# Design review: an antibody Fv against a FeoA domain protein

The target was a FeoA domain protein from the Terrabacteria group: MPLSMVSEGSEVEVARITGKTETRKHLENLGFVQGAKVKVLSEVNGDLIVVVKGVRVAIGKDMANKIMI

The starting Fv (heavy-chain residues prefixed H:, light-chain residues L:, each chain numbered sequentially) was: VH: QVQLLESGGKLVKPGGSLRLSCAASGFTFSNYPMIWIRQAPGKGLEWISYINNKGSKKIYADSLMGRFTISRDNAKNSLYLQMNSLRTEDTAVYYCARESAFPLSPGVYIFTIEHWGQGTLVTVSS VL: DIVMTQSPLSLPVTPGEPASISCRSSQSLSFGDEYTSLEWYLQKPGQSPQLLIYLVSKRLSGVPDRFSGSGSGTDFTLKISRVEAEDAGVYYCMQSLTFPYTFGGGTKVEIK

The two are predicted to dock like this:
Amino acid sequence: MPLSMVSEGSEVEVARITGKTETRKHLENLGFVQGAKVKVLSEVNGDLIVVVKGVRVAIGKDMANKIMI
Amino acid sequence: QVQLLESGGKLVKPGGSLRLSCAASGFTFSNYPMIWIRQAPGKGLEWISYINNKGSKKIYADSLMGRFTISRDNAKNSLYLQMNSLRTEDTAVYYCARESAFPLSPGVYIFTIEHWGQGTLVTVSS
Amino acid sequence: DIVMTQSPLSLPVTPGEPASISCRSSQSLSFGDEYTSLEWYLQKPGQSPQLLIYLVSKRLSGVPDRFSGSGSGTDFTLKISRVEAEDAGVYYCMQSLTFPYTFGGGTKVEIK
């Protein structure tokens, strides 16, 4: 299922990244790689605030849909 | 325009308690995490606490030793800091602050502290 | 905690001359391959800190282009190409890689 459907407070593991190669490389460079732990801290208007590799980022819904768990 | 206004700072004896408030305006307060930062007189800046937009996640600097509690009331656009068992080393100007989201890549943002209140002075002295 | 070390502590500057401020972190501030979580703030006398630069080198909107940031890993520099009187104050670097966010000790820029 995509990361965009994960509840606040959950910690999940990335299975794969979908979408175009440029997008996939950007997400992988931020630490969204197979096996990476992602903690969902909160959701605001469809955007997720997450921690990946210890760094807090906001991910828009479209981009979170490309991160498969 | 984002505005943050702290209040409640005053002289307190060691061991006392004090609650600081921060009134927020110019943005949708319930969408943003908030931060307290302090600055001892003539000294540098110290991040002390964070609360997420819903108030369900709170983080504190270890130096506080569990003596402070951050909270928020989204209906009143207000951030609070409850300070207990105050010590002389807690003497500082206390700032409330808000992060802004800055583009990192398409659809991904990082957070950086951009907006600061004017600060409120807490003095802990016998 | 990540320790941030600034130098010099005090920097007297003649108006129109360049200034350079160093910041060093106790560990790398890089995340991913391309990004580094380092900010610069200016606190003018009697005021709250104001953000100048984020992600090492990105100027906040409205910050004059005489301010530039550079560096990577653990070593960072803020430069002011031609100091103006309004630039006086204390400059702080901050890491925002992980909580607790930590600040350098500050560099006081004084106009001679």

All structures and binding changes described here were computed predictions, not measurements.

## Step 1: H:Leu104 and H:Phe111

In simulations, the variant with H:leucine 104 to lysine and H:phenylalanine 111 to valine bound less favorably than the reference, the best design so far, which was still the starting Fv. Both mutations lay in CDR-H3. H:Leu104 had rested on the target's helical Leu30, whereas lysine found no lasting partner. H:Phe111 had covered target Ile49, Arg56, Val57 and Ala58, but valine reached only Ile49. Lost nonpolar contact at either site could explain the result.

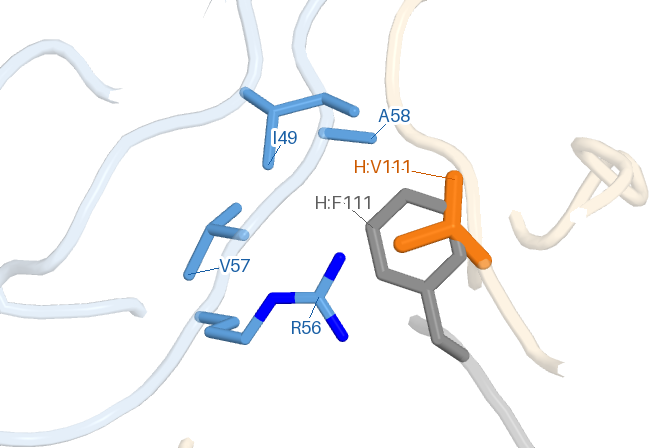
H:phenylalanine 111 to valine beside target Ile49, Arg56, Val57 and Ala58, with the old side chain gray, the new one orange and the target's residues blue. The close-ups each come from a single predicted structure, whose polar contacts are dashed; the text goes by what most predictions agree on, which may be fewer bonds.

## Step 2: H:Gly107 and L:Leu97

Relative to the reference, H:glycine 107 to glutamate with L:leucine 97 to alanine weakened the predicted interaction. The glutamate kept the backbone hydrogen bond to target Gly60 and added contact with Met63, but brought its negative charge close to Asp62. In CDR-L3, alanine only grazed target Val55, which leucine had packed against. Charge repulsion may have outweighed the new contacts, though the mutations were not separated.

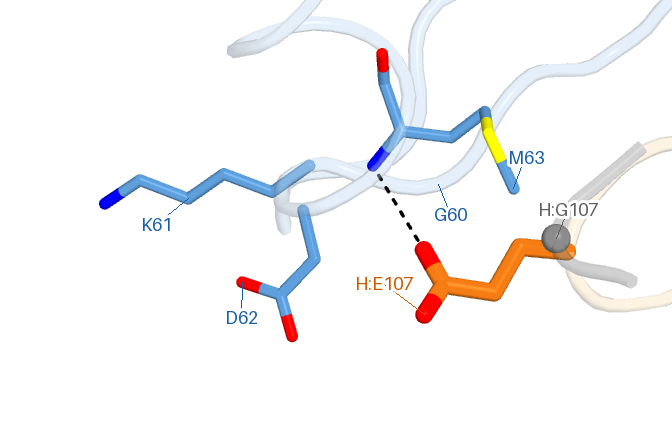
H:glycine 107 to glutamate beside target Gly60, Lys61, Asp62 and Met63.

## Step 3: H:Tyr109 and L:Tyr35

For predicted binding, H:tyrosine 109 to asparagine with L:tyrosine 35 to glycine was very harmful. H:Asn109 retained the backbone hydrogen bond to the target's strand at Ala58 but lost tyrosine's packing there. In CDR-L1, glycine gave up the contact with target Leu30, and H:Leu104 left that residue too. Backbone pairing apparently could not make up for the missing nonpolar surface.

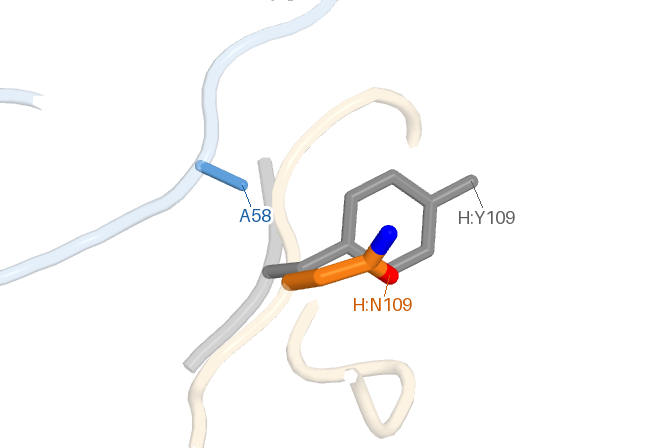
H:tyrosine 109 to asparagine beside target Ala58.

## Step 4: H:Phe111 and L:Phe99

The variant with H:phenylalanine 111 to methionine and L:phenylalanine 99 to tyrosine was predicted to engage the target less strongly than the reference. L:Tyr99 packed against and hydrogen-bonded to target Arg56, which phenylalanine had only brushed. H:Met111, however, kept target Ile49 and Ala58 while losing Arg56 and Val57. A flexible, unbranched side chain may have fitted this patch less well.

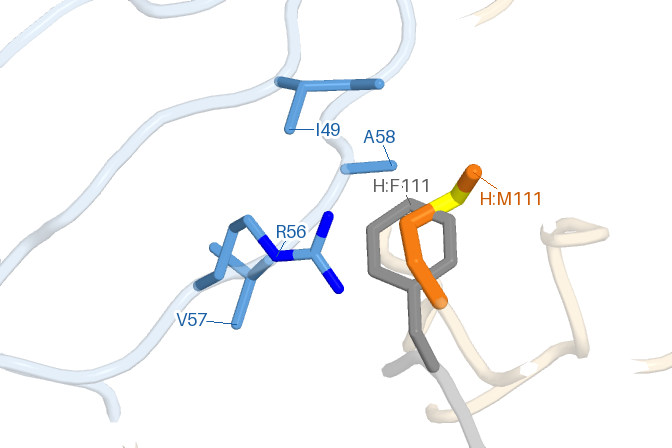
H:phenylalanine 111 to methionine beside target Ile49, Arg56, Val57 and Ala58.

## Step 5: H:Gly107 and H:Val108

Modelled binding under H:glycine 107 to valine and H:valine 108 to leucine was severely impaired. H:Val107 kept the backbone bond to target Gly60 and reached Met63, while H:Leu108 held target Leu30 but lost Val57. Nearby, H:Leu104 and H:Phe111 also shed contacts. Added bulk at adjacent positions may have changed how CDR-H3 sat on the target.

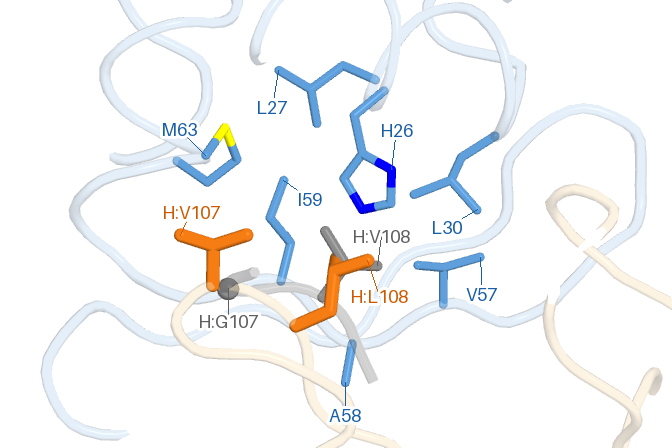
H:glycine 107 to valine and H:valine 108 to leucine among target His26, Leu27, Leu30, Val57, Ala58, Ile59 and Met63.

## Step 6: H:Phe111 and L:Tyr101

The pairing of H:phenylalanine 111 to isoleucine with L:tyrosine 101 to glutamine improved predicted affinity. Isoleucine reached the same target residues as the ring had: Ile49, Arg56, Val57 and Ala58. L:Gln101 lost tyrosine's hydrogen bond to Arg56, which was therefore apparently dispensable. Elsewhere, H:Pro33 settled on target Ile49, and H:Asn52 hydrogen-bonded to target Glu8 and the Leu41 backbone. A compact, branched side chain may have seated the Fv better, although neither mutation was tested alone. Both were carried forward as the new reference.

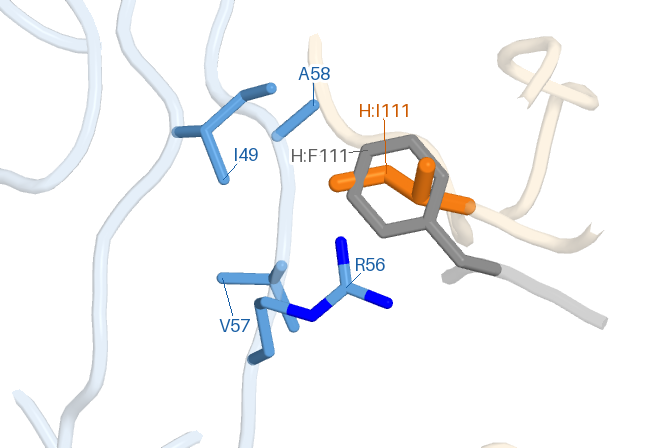
H:phenylalanine 111 to isoleucine beside target Ile49, Arg56, Val57 and Ala58.

## Step 7: H:Tyr50 and H:Asn52

In simulations, the variant with H:tyrosine 50 to arginine and H:asparagine 52 to valine bound far less favorably than the reference. In CDR-H2, a tyrosine that had grazed target Leu41 gave way to a positive charge near target Arg56. Valine touched target Ser42 but could not replace asparagine's hydrogen bonds to Glu8 and the Leu41 backbone. Both repulsion and lost polar pairing probably contributed.

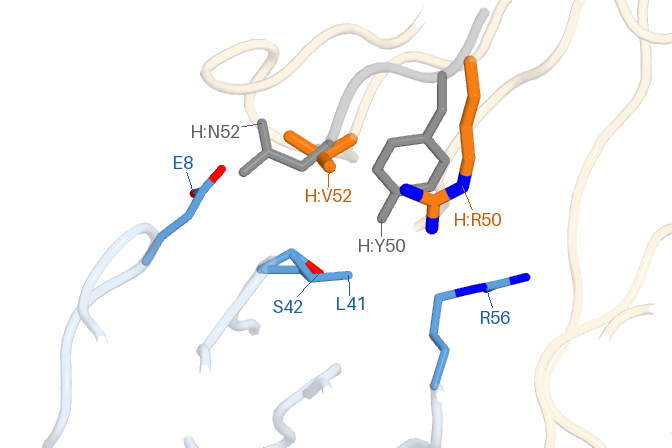
H:tyrosine 50 to arginine and H:asparagine 52 to valine beside target Glu8, Leu41, Ser42 and Arg56.

## Step 8: H:Ile111 and L:Glu34

Relative to the reference, H:isoleucine 111 to phenylalanine with L:glutamate 34 to proline made the computed interaction weaker. The restored ring missed target Val57. L:Glu34 had lain against Asn29 and Leu30 on the target's helix, but proline held neither, and L:Phe31 also lost Leu30. The result fitted a preference for isoleucine over phenylalanine, but proline's constraint on CDR-L1 could equally explain it.

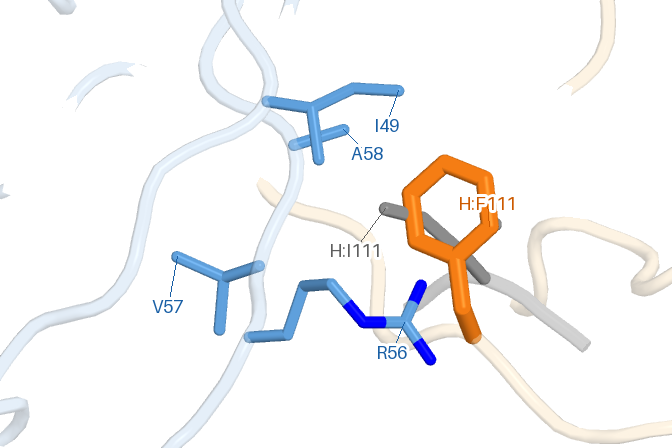
H:isoleucine 111 to phenylalanine beside target Ile49, Arg56, Val57 and Ala58.

## Step 9: H:Tyr50 and H:Val108

For modelled binding, H:tyrosine 50 to isoleucine with H:valine 108 to threonine was strongly detrimental. Threonine stayed on target Leu30 and traded valine's contact with Ile59 for a hydrogen bond to His26. H:Ile50 made no stable contact, H:Asn52 lost its bond to the target's Leu41 backbone, and H:Ile111 lost Arg56. Although H:Tyr50 had hardly touched the target, its ring may have supported these other contacts.

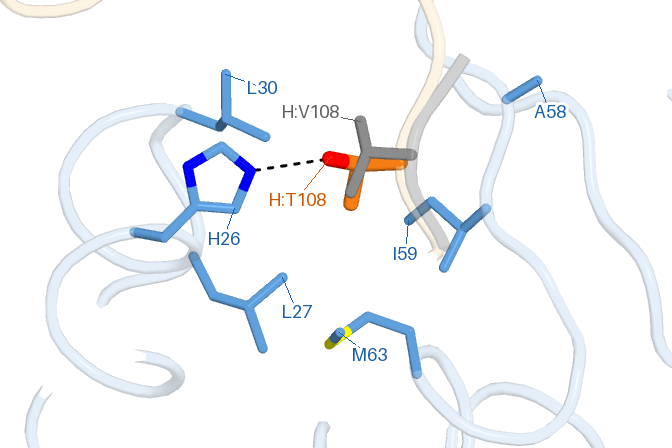
H:valine 108 to threonine among target His26, Leu27, Leu30, Ala58, Ile59 and Met63.

## Step 10: H:Tyr109 and L:Leu97

The variant with H:tyrosine 109 to leucine and L:leucine 97 to tyrosine was predicted to engage the target much less strongly than the reference. H:Leu109 preserved both the backbone bond and the packing at target Ala58, and L:Tyr97 still lay on target Val55. The contacts did not explain the drop.

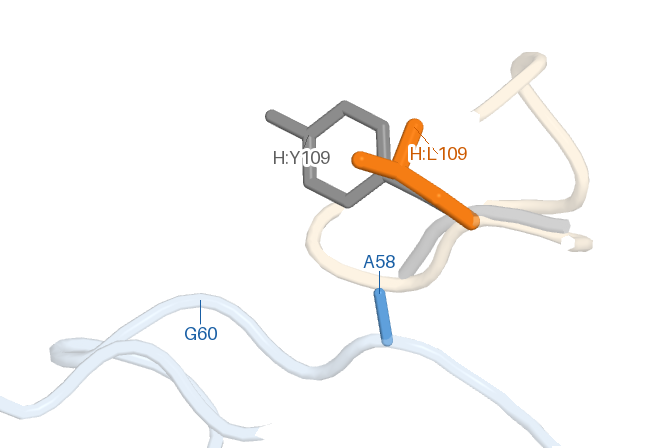
H:tyrosine 109 to leucine beside target Ala58 and Gly60.

## Step 11: H:Asn52 and L:Tyr35

Predicted binding under H:asparagine 52 to phenylalanine and L:tyrosine 35 to glutamate was impaired. H:Phe52 packed against target Glu8 and Leu41 but could not hydrogen-bond to them as asparagine had. L:Glu35 lost the tyrosine's contact with target Leu30. Each mutation plausibly mismatched its site, putting a nonpolar ring against polar partners and a charge where a ring had covered leucine.

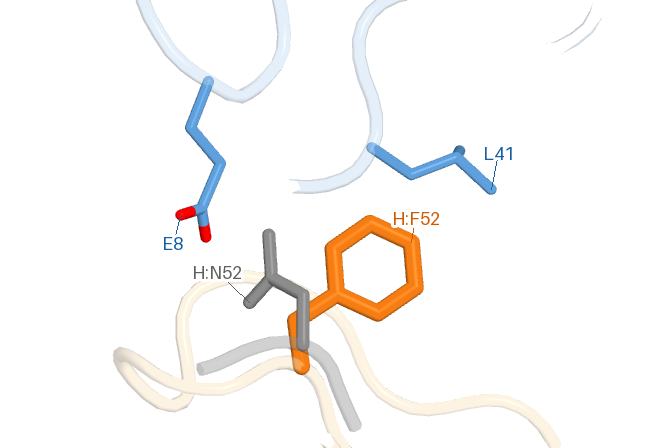
H:asparagine 52 to phenylalanine beside target Glu8 and Leu41.

## Step 12: H:Tyr109 and L:Phe31

Combining H:tyrosine 109 to isoleucine with L:phenylalanine 31 to serine sharply weakened predicted affinity. In the reference, H:Tyr109 had paired with target Ala58, and L:Phe31 had bridged the target's helix and strand at Leu30 and Val55. The variant could not be placed reliably on the target, so its contacts were unknown. A small polar serine would be expected to make a poor bridge between nonpolar residues.

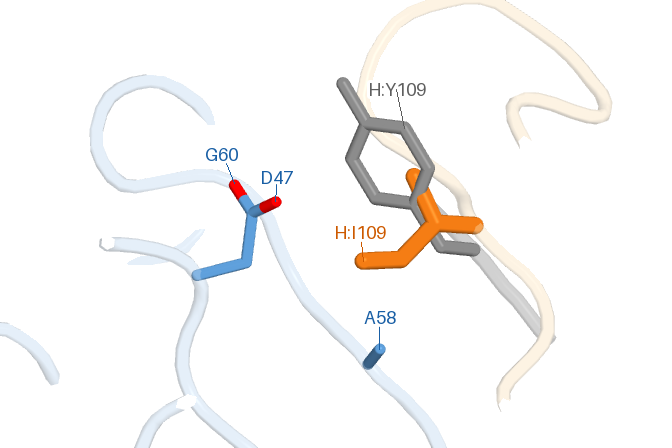
H:tyrosine 109 to isoleucine beside target Asp47, Ala58 and Gly60.

## Step 13: H:Tyr109 and L:Leu97

In simulations, the variant with H:tyrosine 109 to methionine and L:leucine 97 to threonine bound about as favorably as the reference. Methionine kept the backbone bond and the packing at target Ala58, while threonine only skimmed target Val55 and its neighbors. Neither the ring at H:109 nor close packing at L:97 thus appeared essential. The reference was retained.

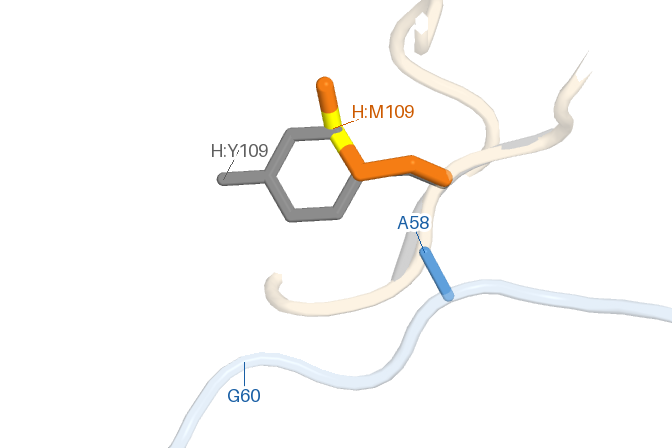
H:tyrosine 109 to methionine beside target Ala58 and Gly60.

## Step 14: H:Tyr109 and L:Phe99

Relative to the reference, H:tyrosine 109 to isoleucine with L:phenylalanine 99 to tyrosine made the predicted interaction far weaker. These positions had packed against target Ala58 and Arg56, respectively, but the variant gave no trustworthy binding arrangement. Since step 12 had ended the same way, suspicion fell on the shared H:Ile109. Branching close to the backbone may have fitted poorly here, where unbranched methionine had been tolerated.

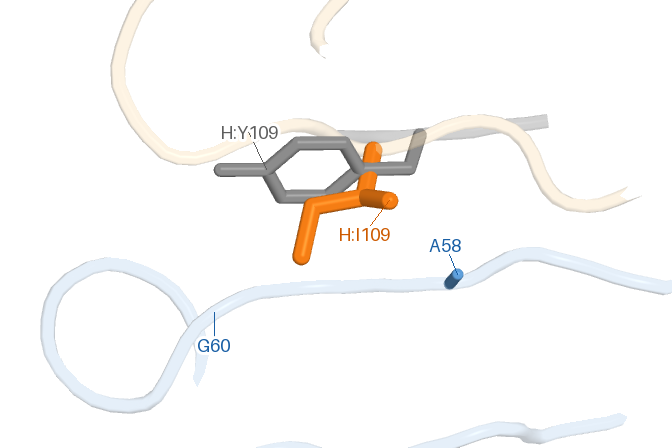
H:tyrosine 109 to isoleucine beside target Ala58 and Gly60.

## Step 15: H:Val108 and H:Ile111

For predicted binding, H:valine 108 to threonine with H:isoleucine 111 to leucine was beneficial. Threonine, similar in shape to valine, kept target Leu30 and lost Ile59, while packing against and hydrogen-bonding to His26. Leucine held target Ile49, Arg56 and Ala58, though not Val57. H:Leu104 returned to Leu30 and L:Tyr35 reached His26, although H:Ser105 lost its bond to that histidine.

Fuller coverage of the helix may have helped, but neither mutation could be credited alone. Threonine's presence here also pointed to H:Ile50 as the likelier liability in step 9. Both mutations were carried into the new reference.

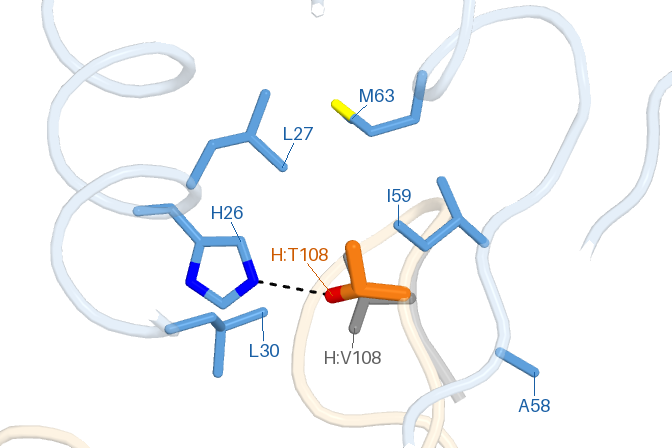
H:valine 108 to threonine among target His26, Leu27, Leu30, Ala58, Ile59 and Met63.

## Step 16: H:Pro33 and L:Thr98

The variant with H:proline 33 to glutamine and L:threonine 98 to glutamine was predicted to engage the target about as strongly as the reference. In CDR-H1, glutamine packed against target Ile49 as proline had, and L:Gln98, like threonine, only grazed target Gly54. The unchanged contacts matched the neutral outcome, and neither mutation was kept.

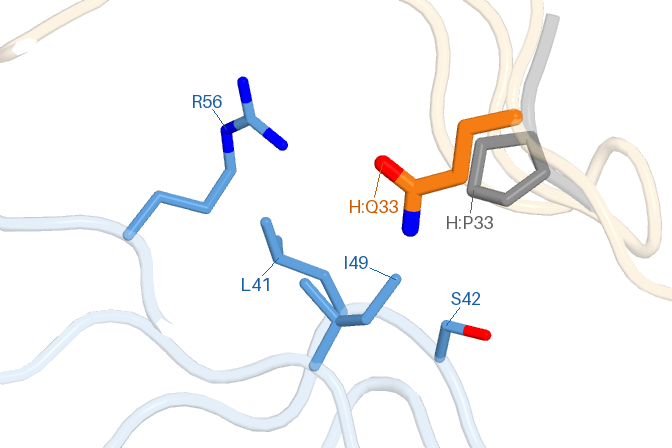
H:proline 33 to glutamine beside target Leu41, Ser42, Ile49 and Arg56.

## The resulting design

The best design came from step 15 and differed from the start by H:valine 108 to threonine, H:phenylalanine 111 to leucine and L:tyrosine 101 to glutamine. Its modelled interface was confident, and its predicted binding was far better than that of the starting Fv.

Its sequence was: VH: QVQLLESGGKLVKPGGSLRLSCAASGFTFSNYPMIWIRQAPGKGLEWISYINNKGSKKIYADSLMGRFTISRDNAKNSLYLQMNSLRTEDTAVYYCARESAFPLSPGTYILTIEHWGQGTLVTVSS VL: DIVMTQSPLSLPVTPGEPASISCRSSQSLSFGDEYTSLEWYLQKPGQSPQLLIYLVSKRLSGVPDRFSGSGSGTDFTLKISRVEAEDAGVYYCMQSLTFPQTFGGGTKVEIK

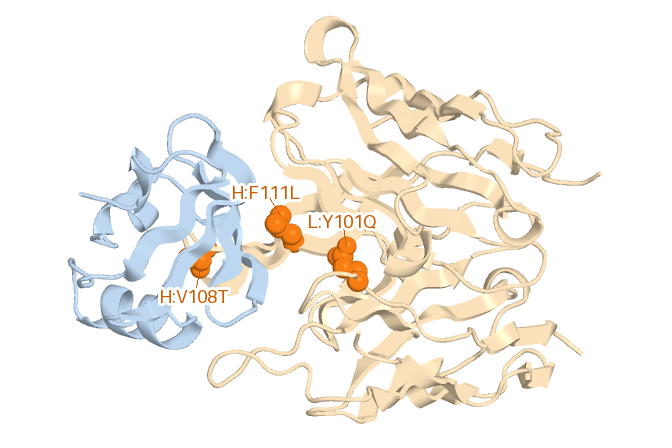
The whole final complex, with the target pale blue, the binder pale orange and the side chains that differ from the start shown as orange spheres.

## What the predictions favored for this target

Because mutations came in pairs, these preferences were inferences. On the target's strands, the predictions favored leucine or isoleucine at H:111, covering Ile49, Arg56 and Ala58. Backbone bonds from H:Gly107 to target Gly60 and from H:109 to Ala58 held CDR-H3 alongside, with tyrosine or methionine suiting H:109. Target Arg56 was met by a salt bridge from H:Glu99 and packing from L:Phe99.

On the target's helix, they favored nonpolar cover for Leu30 from H:Leu104, L:Phe31 and L:Tyr35, a small hydrogen-bonding threonine at H:108 for His26, and a polar partner such as L:Glu34 for Asn29. In CDR-H2, they favored keeping H:Tyr50, along with H:Asn52 for its bonds to target Glu8 and the Leu41 backbone.

The changes to avoid were those seen in weaker predicted binders: like charges near target Arg56 or Asp62, loss of the nonpolar side chains around Leu30, nonpolar replacements for H:Asn52, added bulk at H:107, proline at L:34, and asparagine, leucine or especially isoleucine at H:109.